Student: The target is the antitoxin SocA-like Panacea domain-containing protein: MINAVKTYSVFEVADWFLNKEAMQPKKLQKLVYYVQAWGNALLDTTIINNTNFEAWASGPISPEMRDKYFEYGSNDIELNDNLIIIENKKVSNLLNSVWVTYGDKDYIELEALSKSEYPWKQARGMLKEGERSSNVILNEDMKEFYTSIYMEG

The starting binder is a nanobody: DVQLVESGGGLVQPGGSLRLSCAASGRTSSLSFMGWFRQAPGKAREFVVAITGNGRTSDAVSLEGRFTISRDNAKNTVYLQINSLRPEDTAVYYCASYRVRGGVILVSDEFIDYWGQGTLVTVSS

Folding the sequences together gives this model.
Amino acid sequence: MINAVKTYSVFEVADWFLNKEAMQPKKLQKLVYYVQAWGNALLDTTIINNTNFEAWASGPISPEMRDKYFEYGSNDIELNDNLIIIENKKVSNLLNSVWVTYGDKDYIELEALSKSEYPWKQARGMLKEGERSSNVILNEDMKEFYTSIYMEG
Amino acid sequence: DVQLVESGGGLVQPGGSLRLSCAASGRTSSLSFMGWFRQAPGKAREFVVAITGNGRTSDAVSLEGRFTISRDNAKNTVYLQINSLRPEDTAVYYCASYRVRGGVILVSDEFIDYWGQGTLVTVSS
């Protein structure tokens, strides 16, 4: 109860983005990753309470989202007509910030961007390109890296 | 150093439309993001819509696409088209801008560097 307004399921966050546009699961995965990442940096809070992002060869992936949307393959998940309202102002601002920053990028751009950044690279360690992994991307690594990007300006 | 001046507010009927303008002057070369916020009486200022320097836009989900931003780079001016006005759209509308930080665009008012004075939109009920 104390932090119920501050934390959300990965599916609530995903549905918020699906209010904005239909998109492939691959893109949606990256958008929800950036909510967790920037939430750690800007709000000092692990905003998404029911997943760990893993360092897959294709970038950061939530296994829970992969399981929910696997039947879509490369097809778009439909626009969600049920409007999702996030009443916590800080979290709403975070979601809008992620959307304004990343929402017009395609999956290829988001994959390349997330794979160029420290948290994913750190979790990959010495794995070869393309090698499969379920290594967890640490929330502390997200906080450290995205804070450093923001502070450098 | 940068000044933002809004215009176009006024009294309108429900279902009507308005076009707000925000002219930027001064050291505008450091600006790559412009946006609109609004503040209804007794409420916190909230994000409405933004446009980046390369013309990409985004809006708040709760506004259902009724708010459209556009930009005229030659005039250093952004526009907000508001359609299908409702009484709950009554608010002071603020133009906002900031310097880009770390490749992320922050739509929280504590990160905005420059605010306009605001222009009042009143939708009669």

Where do they meet?

Tutor: On a mostly helical surface. Numbering each chain sequentially, the binder's CDR3 loop lies against target W38, N93, N96, S97, V100, T101 and Y150. CDR2 meets target K20, W99 and D104, while the framework touches target W16, L83 and N96. Every structure and effect here is a computed prediction, with nothing measured in a lab. Each step edits the template, the best binder so far.

Student: What comes of L to Y at position 106 with V to H at position 107?

Tutor: Predicted binding is much weaker. In the template's CDR3, L106 rests on target Y150, and V107 lies against target N93, N96 and S97. The variant has no reliable pose, so crowding by the two rings is only a possible explanation.

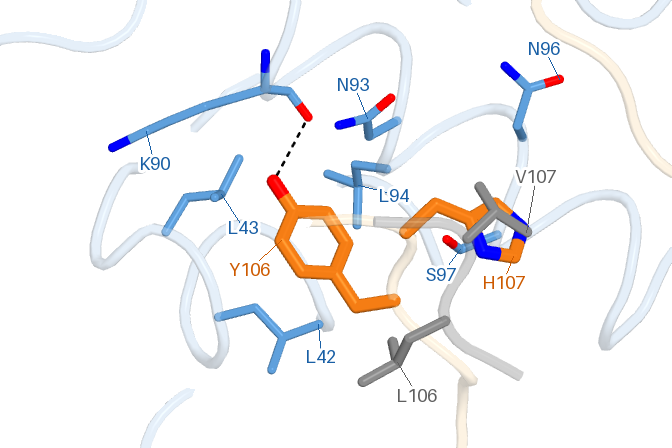
L to Y at position 106 and V to H at position 107 near target L42, N93 and S97, with old side chains gray, new ones orange and target residues blue. In every panel, a dashed line is a polar contact in that particular model; the text counts only contacts that most of the models share.

Student: And S to G at position 30 with L to R at position 106?

Tutor: The predicted effect is strongly negative. Binder S30, in CDR1, has no lasting target contact, whereas L106 touches target Y150. A charge may suit that hydrophobic contact poorly, but the binder cannot be placed confidently, and neither edit is isolated.

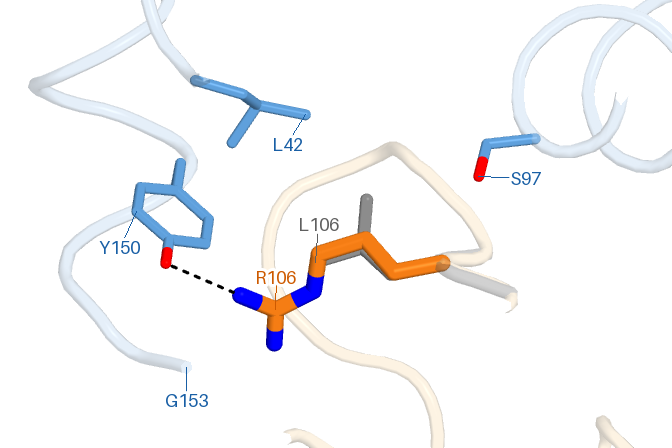
L to R at position 106, near target L42, S97 and Y150.

Student: What about D to K at position 59, G to P at position 103 and L to G at position 106?

Tutor: They are predicted to destabilize the complex greatly, leaving no trustworthy pose. Binder D59 has a backbone hydrogen bond to target K20, which lysine might repel. Proline could restrict the loop where binder G103 grazes target T101, and glycine removes the side chain resting on target Y150.

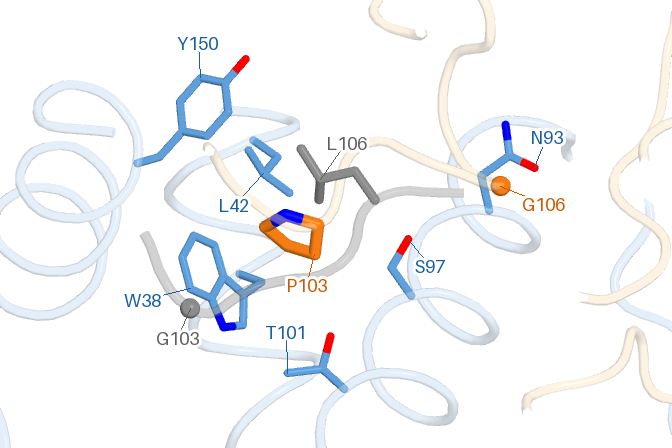
G to P at position 103 and L to G at position 106, laid onto the template's pose near target W38, T101 and Y150.

Student: How about S to Y at position 58, G to S at position 102 and V to R at position 107?

Tutor: Predicted binding is far weaker. Binder S58 sits against target W99, G102 skims target I149 and G153, and V107 lies along the target helix carrying S97. All three replacements are larger and may not fit, though the new pose is too uncertain to tell.

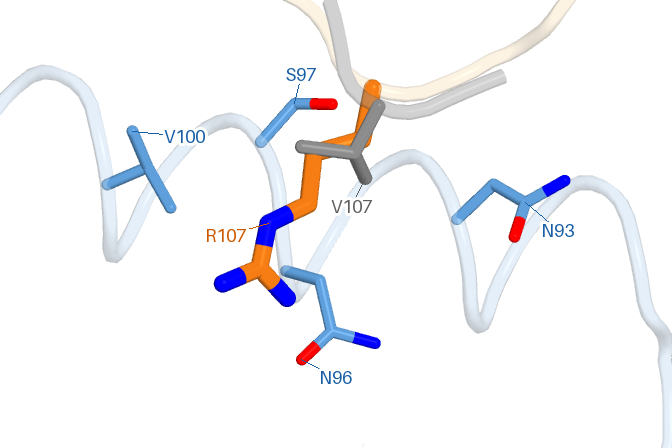
V to R at position 107, near target N93, N96, S97 and V100.

Student: What follows from N to T at position 54 and S to D at position 108?

Tutor: The predicted effect is positive, and both edits enter the template. Binder N54 has no steady partner, but T54 hydrogen bonds to target D104. Binder D108 keeps serine's hydrogen bond to target N93 and adds a salt bridge to target K90, which binder E110 now also reaches. Acids plausibly suit that lysine, although either edit could supply the gain.

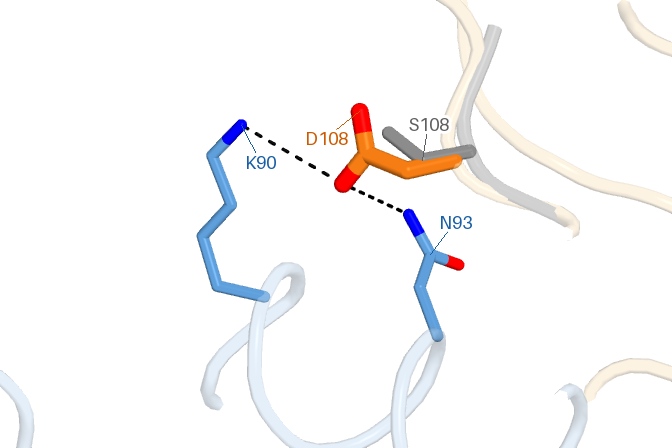
S to D at position 108, with target K90 and N93.

Student: And E to L at position 110 with F to I at position 111?

Tutor: This step is predicted to weaken binding sharply. Leucine cannot reproduce the salt bridge from binder E110 to target K90, and isoleucine lacks the ring that F111 sets against target Y150. Either loss could matter, but there is no dependable pose to inspect.

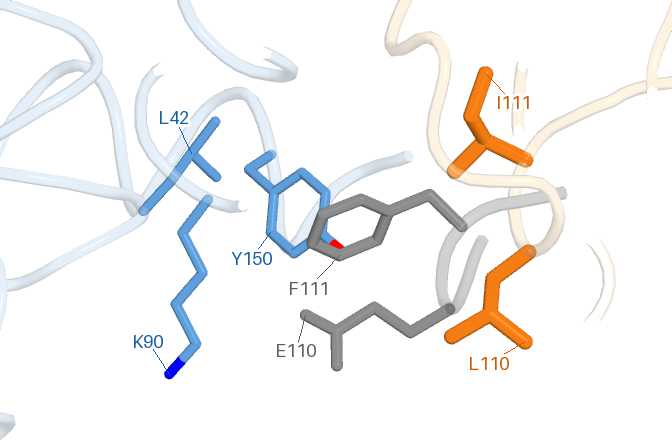
E to L at position 110 and F to I at position 111, near target L42, K90 and Y150.

Student: What about V to I at position 104 and V to L at position 107?

Tutor: Predicted binding is much stronger, making this the template. Binder I104 keeps valine's contact with target W38 and adds S97 and T101. Binder L107 trades packing against target N93 for S97 and V100, while binder I105 gains a backbone hydrogen bond to target S97. Slightly larger aliphatic groups may fill this surface better, though their shares are unknown.

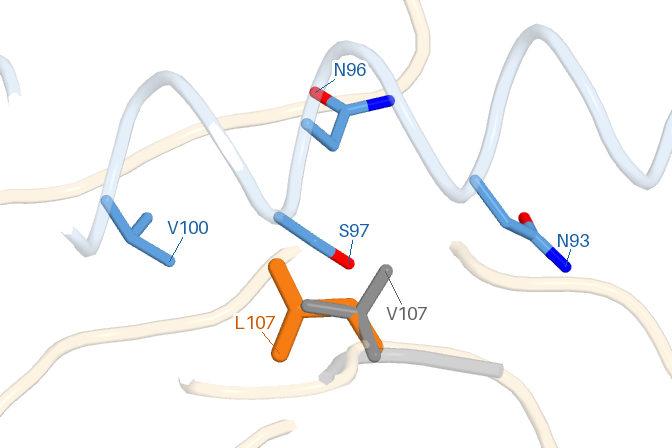
V to L at position 107, with target N93, N96, S97 and V100.

Student: Then L to V at position 107 with E to D at position 110?

Tutor: The predicted effect is large and negative. Binder V107 touches target N93 instead of V100, and binder I105 loses its backbone bond to target S97. The shorter D110 still pairs with target K90. Looser packing or poorer salt bridge geometry could be responsible.

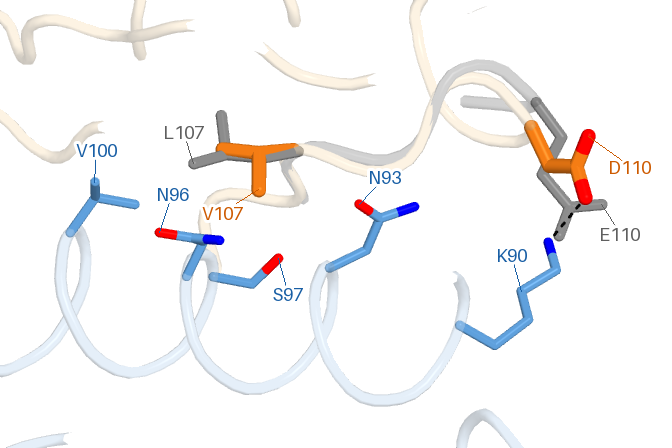
L to V at position 107 and E to D at position 110, near target K90, S97 and V100.

Student: Suppose L to V at position 107 and E to D at position 110 come with D to S at position 108?

Tutor: Predicted binding is again far weaker than the template's. Binder V107 still reaches target V100 this time, but neither S108 nor D110 forms a salt bridge with target K90. Losing that charge pairing is a plausible cost.

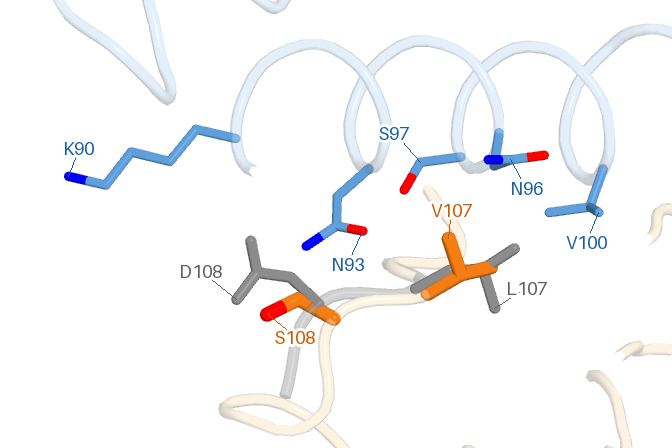
L to V at position 107 and D to S at position 108, near target K90, N93 and V100.

Student: What do R to T at position 101 and G to S at position 102 do?

Tutor: They are predicted to destabilize the complex substantially. Binder R101 lies against target G153, whereas threonine only brushes target Y150. Binder S102 settles against target I149, but E110 loses its bridge to target K90, suggesting that the disturbance spreads along the loop.

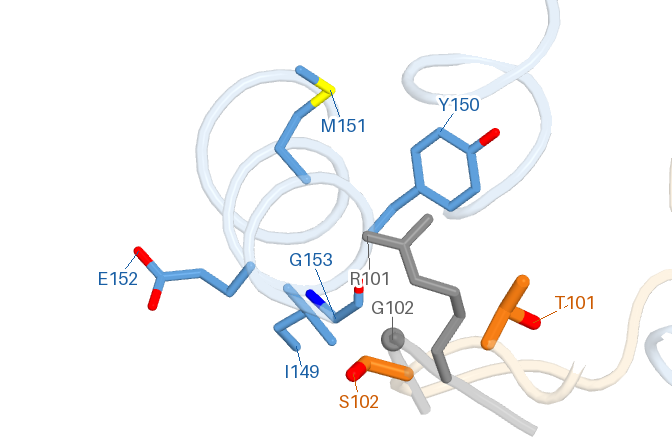
R to T at position 101 and G to S at position 102, near target I149, Y150 and G153.

Student: And D to Y at position 59 with F to I at position 111?

Tutor: Predicted binding is weaker. Binder Y59 keeps the backbone hydrogen bond to target K20 but loses the salt bridge that aspartate makes in this template. Binder I111 hardly reaches target Y150, where phenylalanine packs. Both the charge and the ring may contribute.

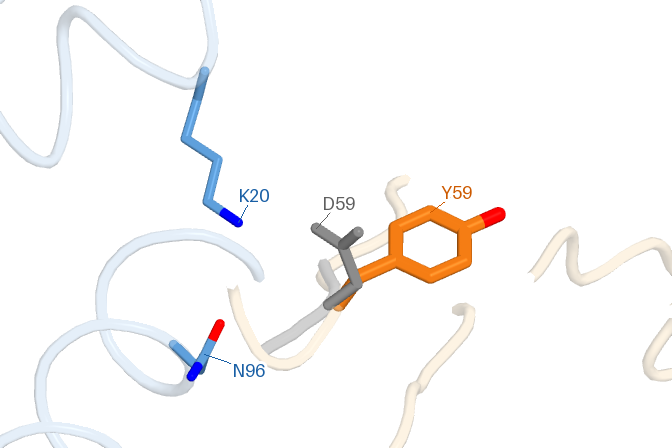
D to Y at position 59, with target K20 and N96.

Student: What about Y to E at position 98, G to S at position 102 and L to V at position 107?

Tutor: Together they are predicted to strengthen binding, and all three join the template. Binder position 98 has no steady target contact before or after. Binder S102 packs against target I149, which glycine only grazes, and V107 gives up target V100. These contacts do not readily explain the gain. The latter two edits also appear in losing steps, so a group's outcome cannot be assigned to each member.

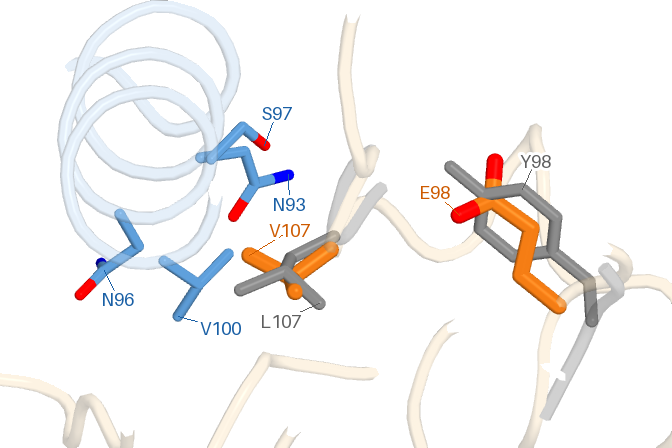
Y to E at position 98 and L to V at position 107, with target N93, N96, S97 and V100.

Student: How do T to I at position 57 and E to K at position 110 fare?

Tutor: Their predicted effect is negative. Binder position 57 keeps its hydrogen bond to target W99, which runs through the backbone. Binder K110 has no steady contact, and both salt bridges to target K90 disappear, including the one from binder D108. Charge reversal seems the likelier cause.

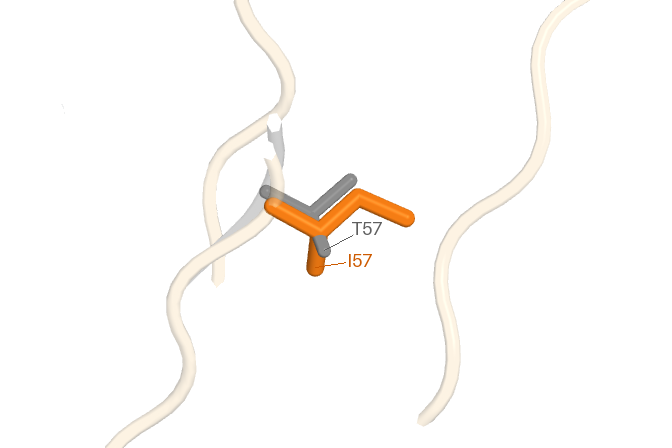
T to I at position 57, with no target residue close enough to draw.

Student: And D to Q at position 59 with D to N at position 109?

Tutor: These are predicted to weaken binding greatly. Both replace an acid with a neutral amide. Binder Q59 retains only the backbone bond to target K20, and N109 loses aspartate's salt bridge to target K89. Polarity alone appears insufficient beside at least one of these lysines.

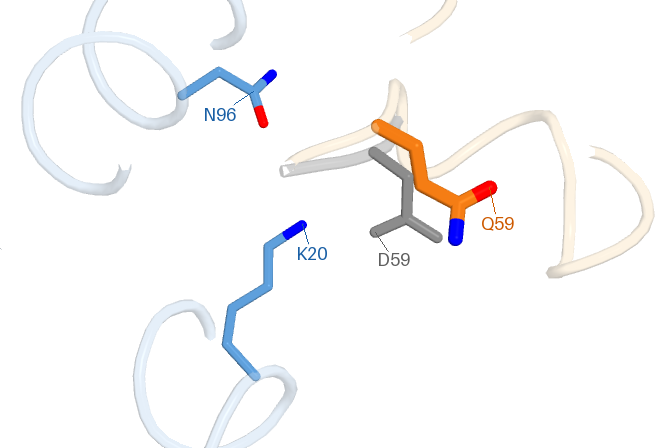
D to Q at position 59, with target K20 and N96.

Student: What happens with D to E at position 59, I to T at position 105 and V to N at position 107?

Tutor: Predicted binding is much weaker, and the pose becomes uncertain. Glutamate preserves the charge facing target K20 but lengthens the side chain. Binder I105 packs against target V100, and V107 against target N96 and S97, so making both polar may undermine the loop's fit.

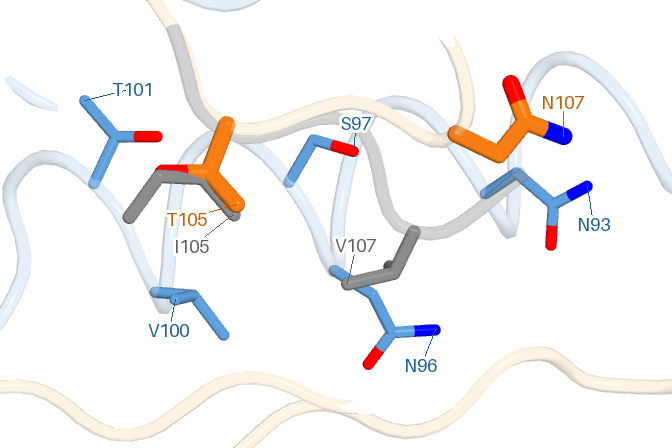
I to T at position 105 and V to N at position 107, near target N96, S97, V100 and T101.

Student: What about R to L at position 56 and I to N at position 104?

Tutor: The predicted effect is strongly negative. Binder R56, although near the like charge of target K27, bridges to target E21, hydrogen bonds to the backbone of target G103 and lies across target W99 and V100. Leucine cannot make those polar bonds, and asparagine probably suits target W38 less than isoleucine does. No credible pose separates these explanations.

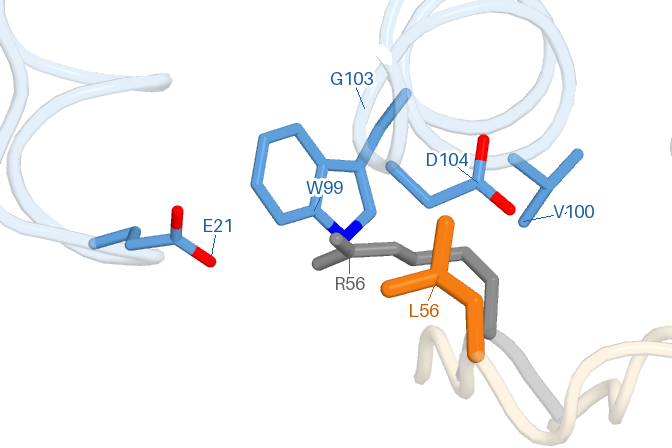
R to L at position 56, near target E21, W99, V100, G103 and D104.

Student: And V to N at position 107 with F to M at position 111?

Tutor: The pair is predicted to destabilize the complex severely, with no reliable placement. An amide replaces the compact hydrophobic group against target N96 and S97, and a flexible chain replaces the ring against target Y150. Either could loosen the packing.

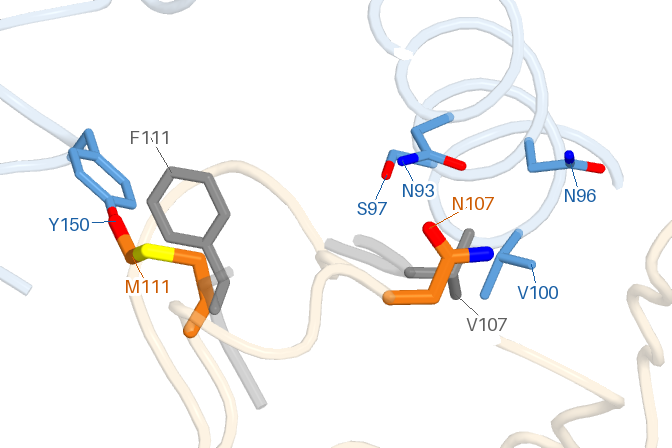
V to N at position 107 and F to M at position 111, near target N96, S97 and Y150.

Student: Which design is best overall?

Tutor: The template carrying T54, E98, S102, I104 and D108, with position 107 back at valine. Its predicted binding is much stronger than the starting design's, and its modelled interface is confident: DVQLVESGGGLVQPGGSLRLSCAASGRTSSLSFMGWFRQAPGKAREFVVAITGTGRTSDAVSLEGRFTISRDNAKNTVYLQINSLRPEDTAVYYCASERVRSGIILVDDEFIDYWGQGTLVTVSS

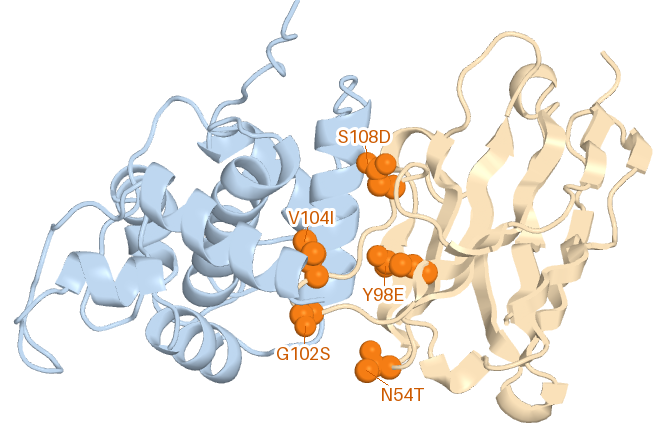
The whole final complex, with the target pale blue, the binder pale orange and side chains that differ from the start as orange spheres.

Student: So what does this target want from a binder?

Tutor: The predictions favor a hydrophobic CDR3 stretch followed by acids, though every step combines edits, so individual preferences are inferred. Binder I104, I105, L106 and valine or leucine at 107 cover target W38, V100, L42 and S97, with backbone hydrogen bonds to target S97 and T101. Binder F111 supplies a ring against target Y150, while D108, D109 and E110 pair with target K89 and K90.

In CDR2, they favor D59 beside target K20, R56 reaching target E21, and possibly T54 bonding to target D104. They disfavor neutralizing or reversing those acids, putting polar or charged groups at binder positions 104 to 107, and replacing L106 or F111.